# Designing a minibinder against a Halobacteriales thioredoxin

The target was the thiol reductase thioredoxin from unclassified Halobacteriales.

Target sequence: MSVRLKDFYADWCGPCKTQDPILEEVEEDWEAVEFQKVNVDEQQETANEYQVRSLPTLVVENDEGVVERFIGVTQRDDIETALERASA

Starting binder sequence: DMEEEAIESFKSIAERASEEDAQELLDIILDYEENGSPSQRGLAISALGFTLRQAGFSTEEVKKFAEYMEKGDFDVMLKAFKNLLEEKLN

Here is the predicted structure of the unmutated complex.
């Protein structure tokens, strides 16, 4: 089961900068998960495909599809819960 | 004068936006006024920024727009932008 976390952000998004260090800490503990940063100004088609309408938005997905979506700054515990579900 | 710069930017955006894009921007503002809370201001700003980018406004314009909304008095700035959008649509 391939687990991915997409972090949708933009350079003009102040709260996205708050999200960054939280994700860095999670990434250190979750080696099997692919963490993908998606700059919505450079990858607009991807943002549209995932129906991202506000930032930051995190999408946890696996081979079966989207497992969880988080809108707004999301804390480590909630992210890790979604990653556990996606890995199961 | 940041407030004067912000109003000039909002005017430029409202004049240049299509009717369809202006209505979408207005809809976001109306939804925030009805359903939003102060903790959701960042989400509202990002939704407006998203719409502006998809409407073809440059990254630099959207960055300034977000800065005006974040660093100014949000309620005053949002209402000023709302009024300009309503004026365009009428």
């Amino acid at each position: 089961m391939s687990v991915r976390l997409k972090d949708f952000y933009a350079d003009w998004c102040g709260p996205c900068k708050t999200q960054d260090p939280i994700l860095e800490e999670v990434e250190e503990d979750w080696e099997a998960v692919e963490f993908q940063k998606v700059n919505v100004d450079e990858q607009q088609e991807t943002a549209n495909e995932y129906q991202v309408r506000s930032l930051p938005t995190l999408v946890v997905e696996n081979d079966e599809g989207v497992v969880e979506r988080f809108i707004g700054v999301t804390q480590r515990d909630d992210i890790e819960t979604a990653l556990e579900r996606a890995s199961a | 004068d940041m407030e004067e710069e912000a109003i000039e930017s909002f005017k430029s955006i409202a004049e240049r936006a299509s009717e369809e894009d202006a209505q979408e921007l207005l809809d976001i503002i109306l939804d925030y006024e009805e359903n939003g809370s102060p903790s959701q201001r960042g989400l509202a700003i990002s939704a407006l920024g998203f719409t502006l980018r998809q409407a073809g406004f440059s990254t630099e314009e959207v960055k300034k727009f977000a800065e005006y909304m974040e660093k100014g008095d949000f309620d005053v700035m949002l209402k000023a932008f709302k009024n300009l959008l309503e004026e365009k649509l009428n």

Every structure and binding outcome described here was predicted by computation, and none was measured.

## Positions 43 and 66 on binder helices 3 and 4

The first design carried L43A, and predicted binding was reduced. On helix 3 of the binder, L43 had rested against the target's I71 and G72. Alanine gave up those contacts and only grazed target S54, so it was probably too short to cover this nonpolar patch. The starting sequence remained the best design so far.

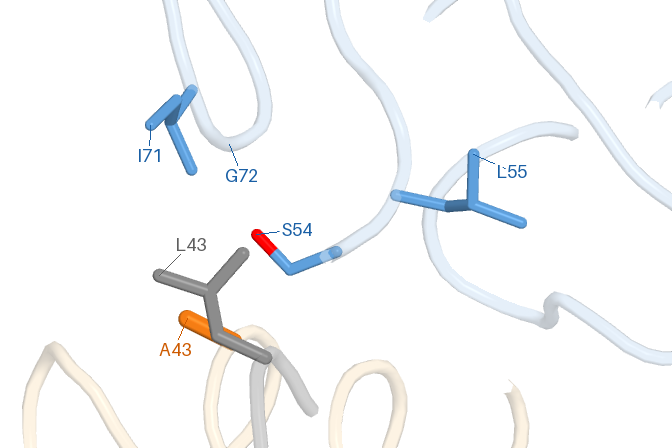
L43A beside target S54, L55, I71 and G72, with the old side chain in gray, the new one in orange and target residues in blue. Only one of the repeated predictions is pictured each time, with dashes for its possible hydrogen bonds; the text follows the consensus of the predictions, so the two can differ.

A66L, on helix 4, also reduced predicted binding. The binder's A66 had just brushed the target's W12, and with leucine there the complex could not be modelled with confidence. A light contact does not always mean spare room, and the larger side chain may have crowded the tryptophan. Alanine stayed.

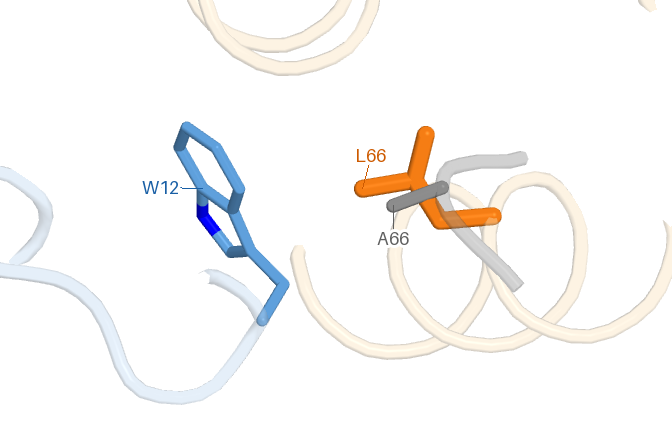
A66L next to target W12.

With L43R, predicted binding fell below that of the starting sequence, and no reliable binding pose emerged. Leucine's contacts with target I71 and G72 offered no charged partner for arginine. A likely cost was placing a charge where it would lose water and gain little in return. The substitution was dropped.

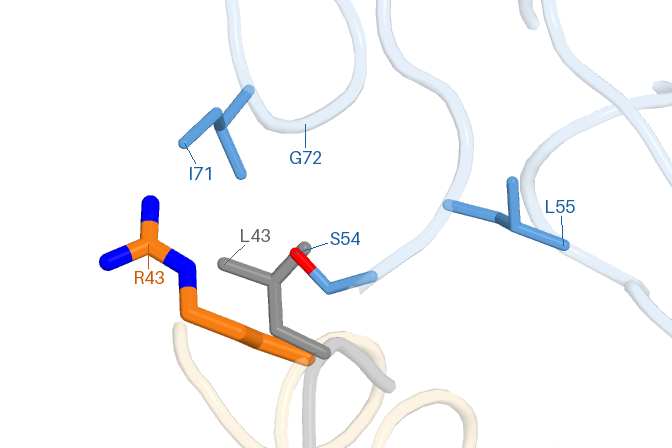
L43R with target S54, L55, I71 and G72.

## The middle of helix 3 and its surroundings

F50V greatly improved predicted binding. The binder's F50 had spread across target V40, A47 and the loop from V52 to L55. Valine kept the contacts with target R53 and L55, let go of the others, and packed against W12. Touching more residues had evidently been no advantage. A compact hydrophobic side chain may have let the helix settle more closely between the tryptophan and the loop than the rigid ring allowed. This became the best design so far.

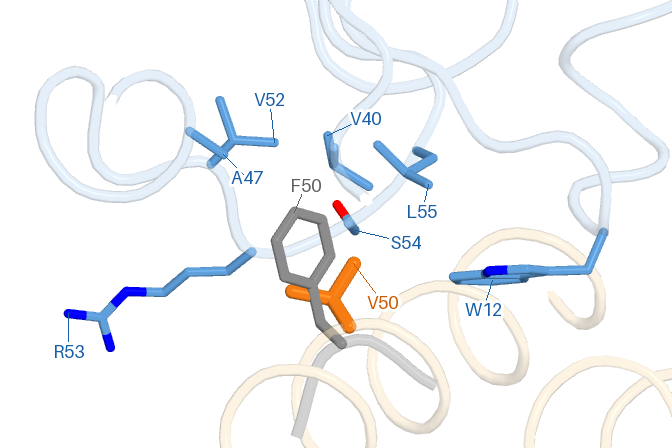
F50V among target W12, V40, A47 and V52 to L55.

The next design added A14V, L43V and T51R together, and predicted binding improved again. Neither binder position 14, on helix 1, nor position 51, on helix 3, made a lasting target contact before or after. At position 43, leucine's packing against target I71 gave way to light valine contacts with S54, L55, I71 and G72. These contacts did not explain the gain, and no single substitution could be credited. All three were carried forward in the best design so far.

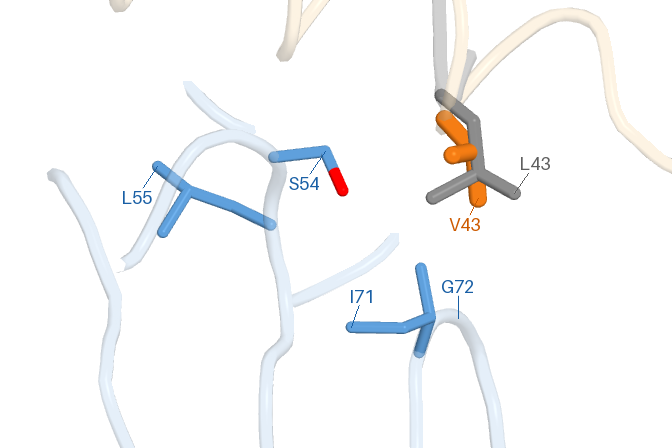
L43V near target S54, L55, I71 and G72.

Combining S46K, V50E and E70M sharply reduced predicted binding and left no dependable pose. The binder's S46 had lain against target L55 and hydrogen-bonded to its backbone, V50 had packed on W12, R53 and L55, and E70 on helix 4 had hydrogen-bonded to the backbone of G14. The design thus put charges at two closely packed positions and removed a hydrogen-bonding group from the third. Any of these could have done the damage, and none was kept.

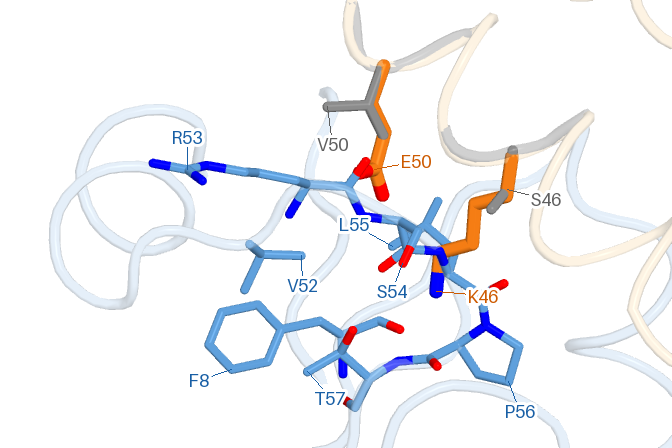
V50E and S46K laid onto the earlier design's pose, with target F8 and V52 to T57.

Predicted binding was essentially unchanged by G42D. The binder's G42, on helix 3, had made glancing contact with target P15 and L55. Aspartate packed against P15, and binder V43 gained firmer contact with target I71. The position seemed to have room for a small charged side chain, but the added contacts brought no clear benefit, so the best design so far kept its glycine.

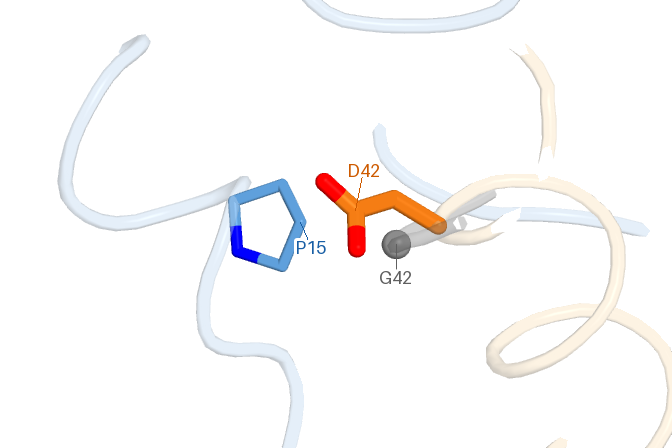
G42D beside target P15.

A design with G49M, V50H and R53N showed greatly reduced predicted binding, and its placement on the target was uncertain. The binder's G49 had lain at the edge of target W12, V50 had supplied hydrophobic packing, and R53 had formed a salt bridge with target D41. Methionine added bulk, histidine brought a polar ring, and the short, neutral asparagine could not make a salt bridge. Their separate costs could not be told apart, and the design was set aside.

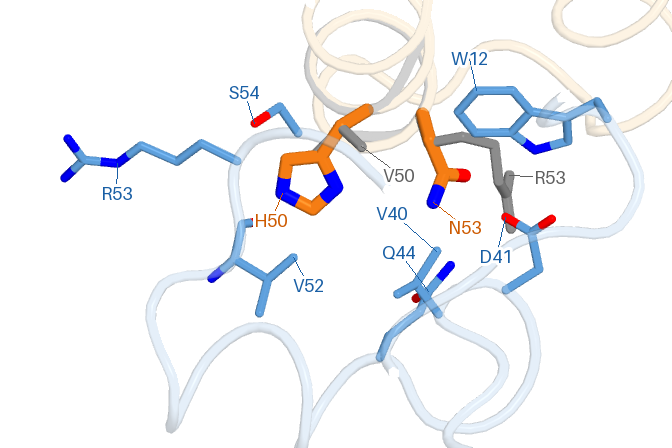
V50H and R53N laid onto the earlier design's pose, with target W12, V40, D41, Q44 and V52 to S54.

V50Q, Q54E and V62I together reduced predicted binding by a wide margin. Glutamine at binder position 50 hydrogen-bonded to the backbone of target V52 and still touched target R53, but lost valine's packing on W12 and L55. Binder Q54 had only skimmed target N48, whereas E54 formed a salt bridge with target R53. On helix 4, I62 packed on W12 as valine had.

Elsewhere, binder V43 gained packing on target I71, S46 on W12, and binder R53 hydrogen-bonded to target Q44. New polar bonds must repay the cost of shedding water, and these may not have made up for the lost hydrophobic packing. None of the three substitutions was retained.

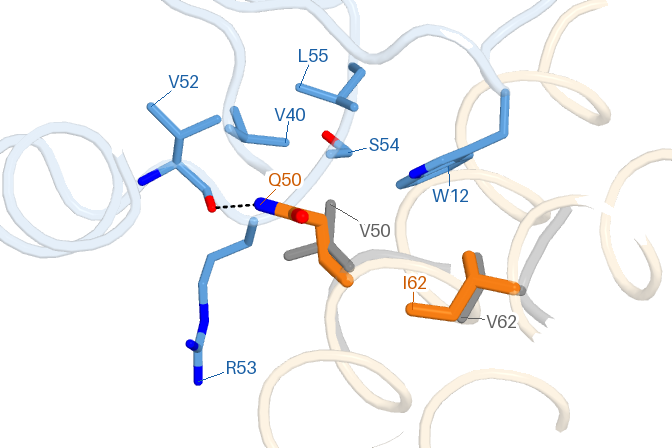
V50Q and V62I with target W12, V40 and V52 to L55.

## The binder face around target W12 and L55

On its own, G49F caused a large reduction in predicted binding. Glycine at this binder position had scarcely touched target W12, and phenylalanine yielded no trustworthy pose. An aromatic ring might seem a natural partner for tryptophan, but it probably did not fit the existing arrangement of helix 3 against the target. G49 was kept.

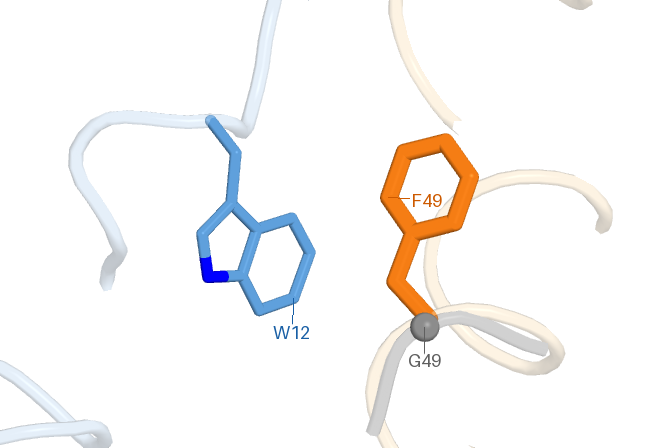
G49F beside target W12.

Predicted binding was also much reduced when V43R, A47S and V62D were combined, and the model found no convincing complex. In the binder, V43 had lightly touched the target around L55 and I71, A47 had packed on S54, and V62 had packed on W12. Each substitution made a nonpolar contact residue polar or charged. Arginine at 43 had already been unfavorable alone, which made it a suspect, though the other two may have contributed. The best design so far stood.

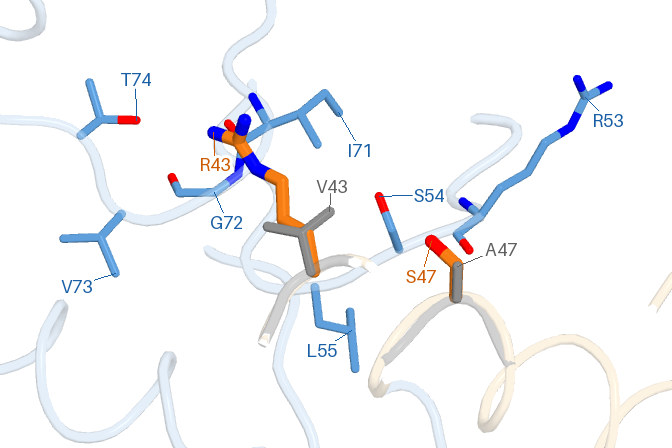
V43R and A47S laid onto the earlier design's pose, with target R53 to L55 and I71 to T74.

The design carrying G49Y, V50F and V62L had reduced predicted binding. Binder Y49 packed on target W12 and hydrogen-bonded to D41. F50 again reached across target V40 and V52 to L55 while losing W12, and L62 also lost steady contact with the target. Binder V43 and S46 gained packing on target I71 and W12, respectively, and binder R53 hydrogen-bonded to the backbone of target V40.

A ring at position 49 could therefore be accommodated in some settings, here with rearranged contacts. The loss agreed with the earlier preference for valine over phenylalanine at 50, but could not be assigned to that substitution alone. The design was not carried forward.

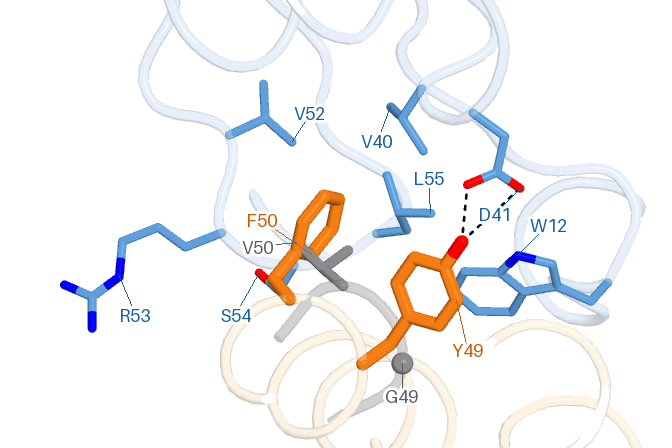
V50F and G49Y with target W12, V40, D41 and V52 to L55.

S46D reduced predicted binding severely. Binder S46 had tucked against target L55 and hydrogen-bonded to its backbone, while aspartate gave no confidently placed complex. Serine's small hydroxyl can either donate or accept a hydrogen bond. A carboxylate is larger, normally only accepts, and is costly to bury, so it probably suited this close approach poorly. Serine was retained.

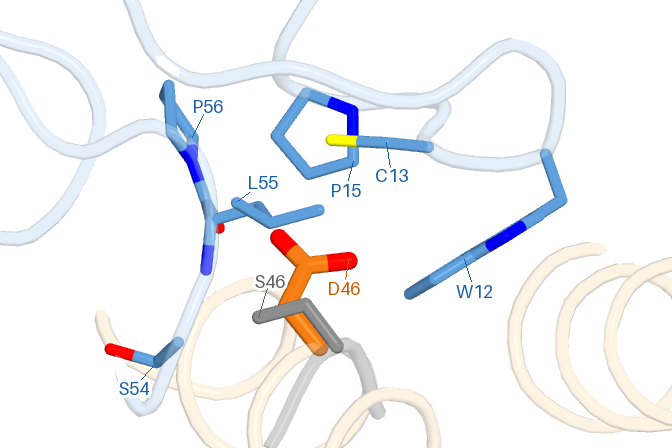
S46D among target W12, C13, P15 and S54 to P56.

V43I, S46H and V50I, made together, led to a steep reduction in predicted binding. Binder I43 packed on target I71, and the backbones of I43 and binder A47 hydrogen-bonded to target S54. H46 touched target W12, C13, P15 and L55 but lost serine's hydrogen bond. I50 kept valine's partners and added target V52 and S54.

All three side chains had grown, and the longer list of contacts may have reflected crowding. The missing hydrogen bond at 46 was another possible cause. The best design so far did not change.

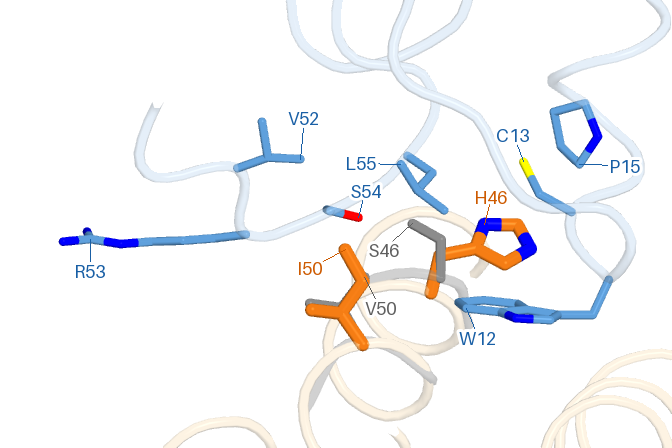
S46H and V50I with target W12, C13, P15 and V52 to L55.

Removing a methyl group with A66G greatly reduced predicted binding. Binder position 66 lost its faint contact with target W12, although binder R53 gained packing on W12 and V43 on target I71. So small a lost contact hardly explained the size of the effect. Glycine tends to destabilize helices and may have loosened helix 4. Alanine, preferred to both a larger and a smaller residue, stayed in place.

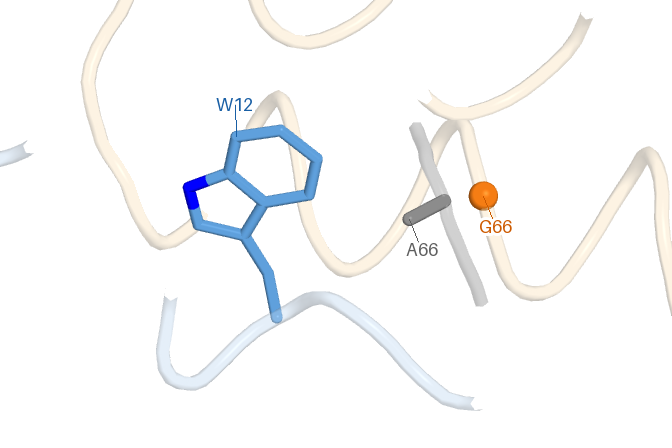
A66G next to target W12.

## The target D41 side of the interface and binder helix 2

With R53F, predicted binding was strongly reduced. The binder's R53 had packed against target D41 and formed a salt bridge with it. Phenylalanine still touched D41 and also reached target Q44, but offered these polar residues no charge or conventional hydrogen bond. Because this substitution was made alone, it pointed to the charge pairing as an important part of the contact. Arginine was kept.

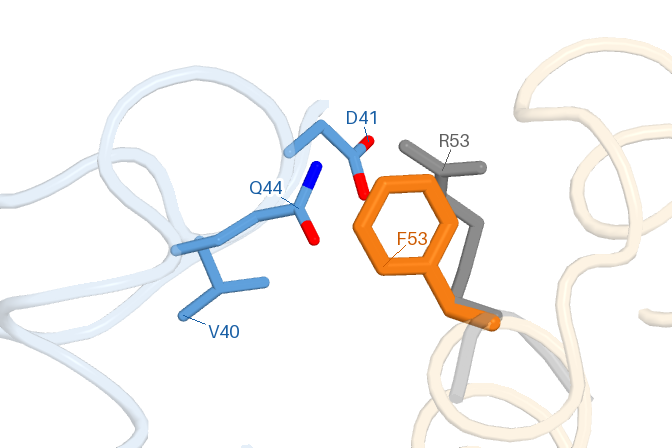
R53F facing target V40, D41 and Q44.

Y32F, on binder helix 2, improved predicted binding. Neither tyrosine nor phenylalanine had any consistent contact with the target, so the interface contacts did not account for the result. Removing the hydroxyl may have helped the binder's own packing, though that remained a guess. This became the best design so far.

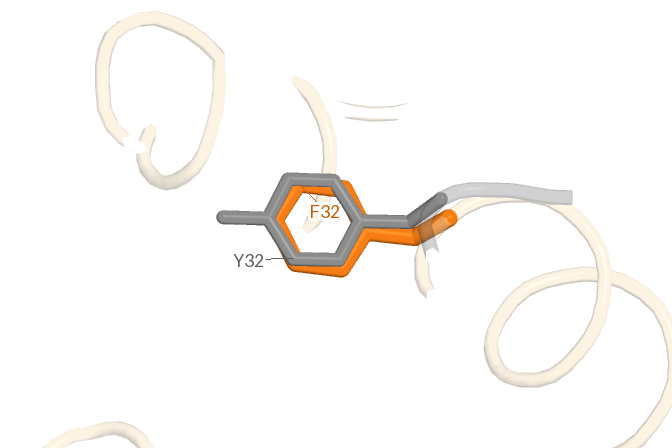
Y32F on the binder, with no target residue close enough to be drawn.

V50Y reduced predicted binding substantially. Tyrosine at this binder position packed on target V40 and R53 and hydrogen-bonded to N48, but gave up valine's contacts with W12 and L55. Binder V43 gained packing on target I71, and binder R53 on W12. Like phenylalanine, the ring reached toward V40 and missed the tryptophan, and its extra hydrogen bond apparently could not compensate. Valine remained.

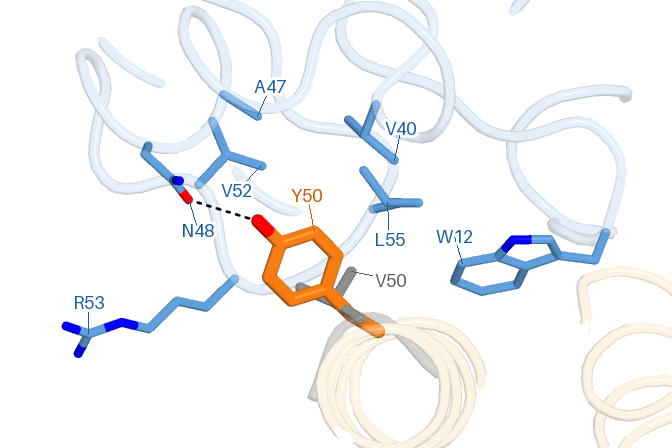
V50Y with target W12, V40, A47, N48, V52, R53 and L55.

## The whole interface

The best design overall carried A14V, Y32F, L43V, F50V and T51R. Its predicted binding was greatly improved over the starting sequence, and its interface was modelled with confidence.

Final binder sequence: DMEEEAIESFKSIVERASEEDAQELLDIILDFEENGSPSQRGVAISALGVRLRQAGFSTEEVKKFAEYMEKGDFDVMLKAFKNLLEEKLN

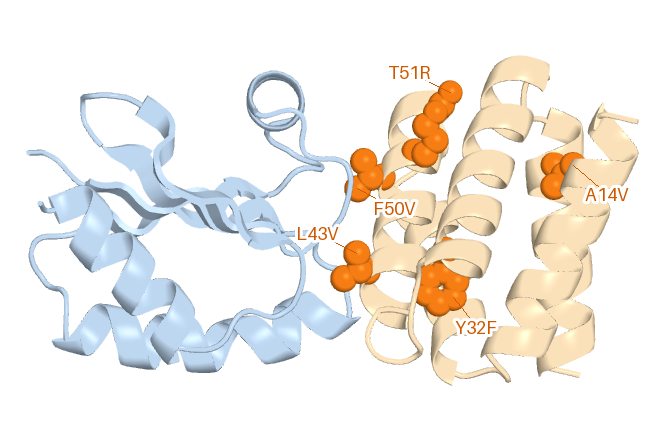
The final complex, with the target in pale blue, the binder in pale orange and the side chains that differ from the start as orange spheres.

The predictions favored a binder that laid compact side chains from helix 3 against the target's W12 and its R53 to L55 loop. Binder position 50 did best as valine, packing on target W12, R53 and L55. Position 46 favored serine, hydrogen-bonded to the target's L55 backbone, with binder A47 resting on S54. Binder position 53 favored arginine paired with target D41. From helix 4, V62 and K63 packed on W12 and E70 hydrogen-bonded to the backbone of G14, although none of these three was tested alone, and neither was A47.

Around those contacts, the models preferred a medium-sized hydrophobic residue at binder position 43, glycine at 49 and alanine at 66. Phenylalanine at 32 also helped, away from the target. The predictions disfavored aromatic rings at 49, 50 and 53, arginine or alanine at 43, aspartate at 46, and leucine or glycine at 66. Every design with a polar residue at 50, or anything larger than serine at 46, also fared worse, though most of these carried other substitutions. Extra contacts and hydrogen bonds often accompanied weaker predicted binding, so what the models appeared to reward on this target was a close fit around W12 and L55 with the D41 salt bridge intact.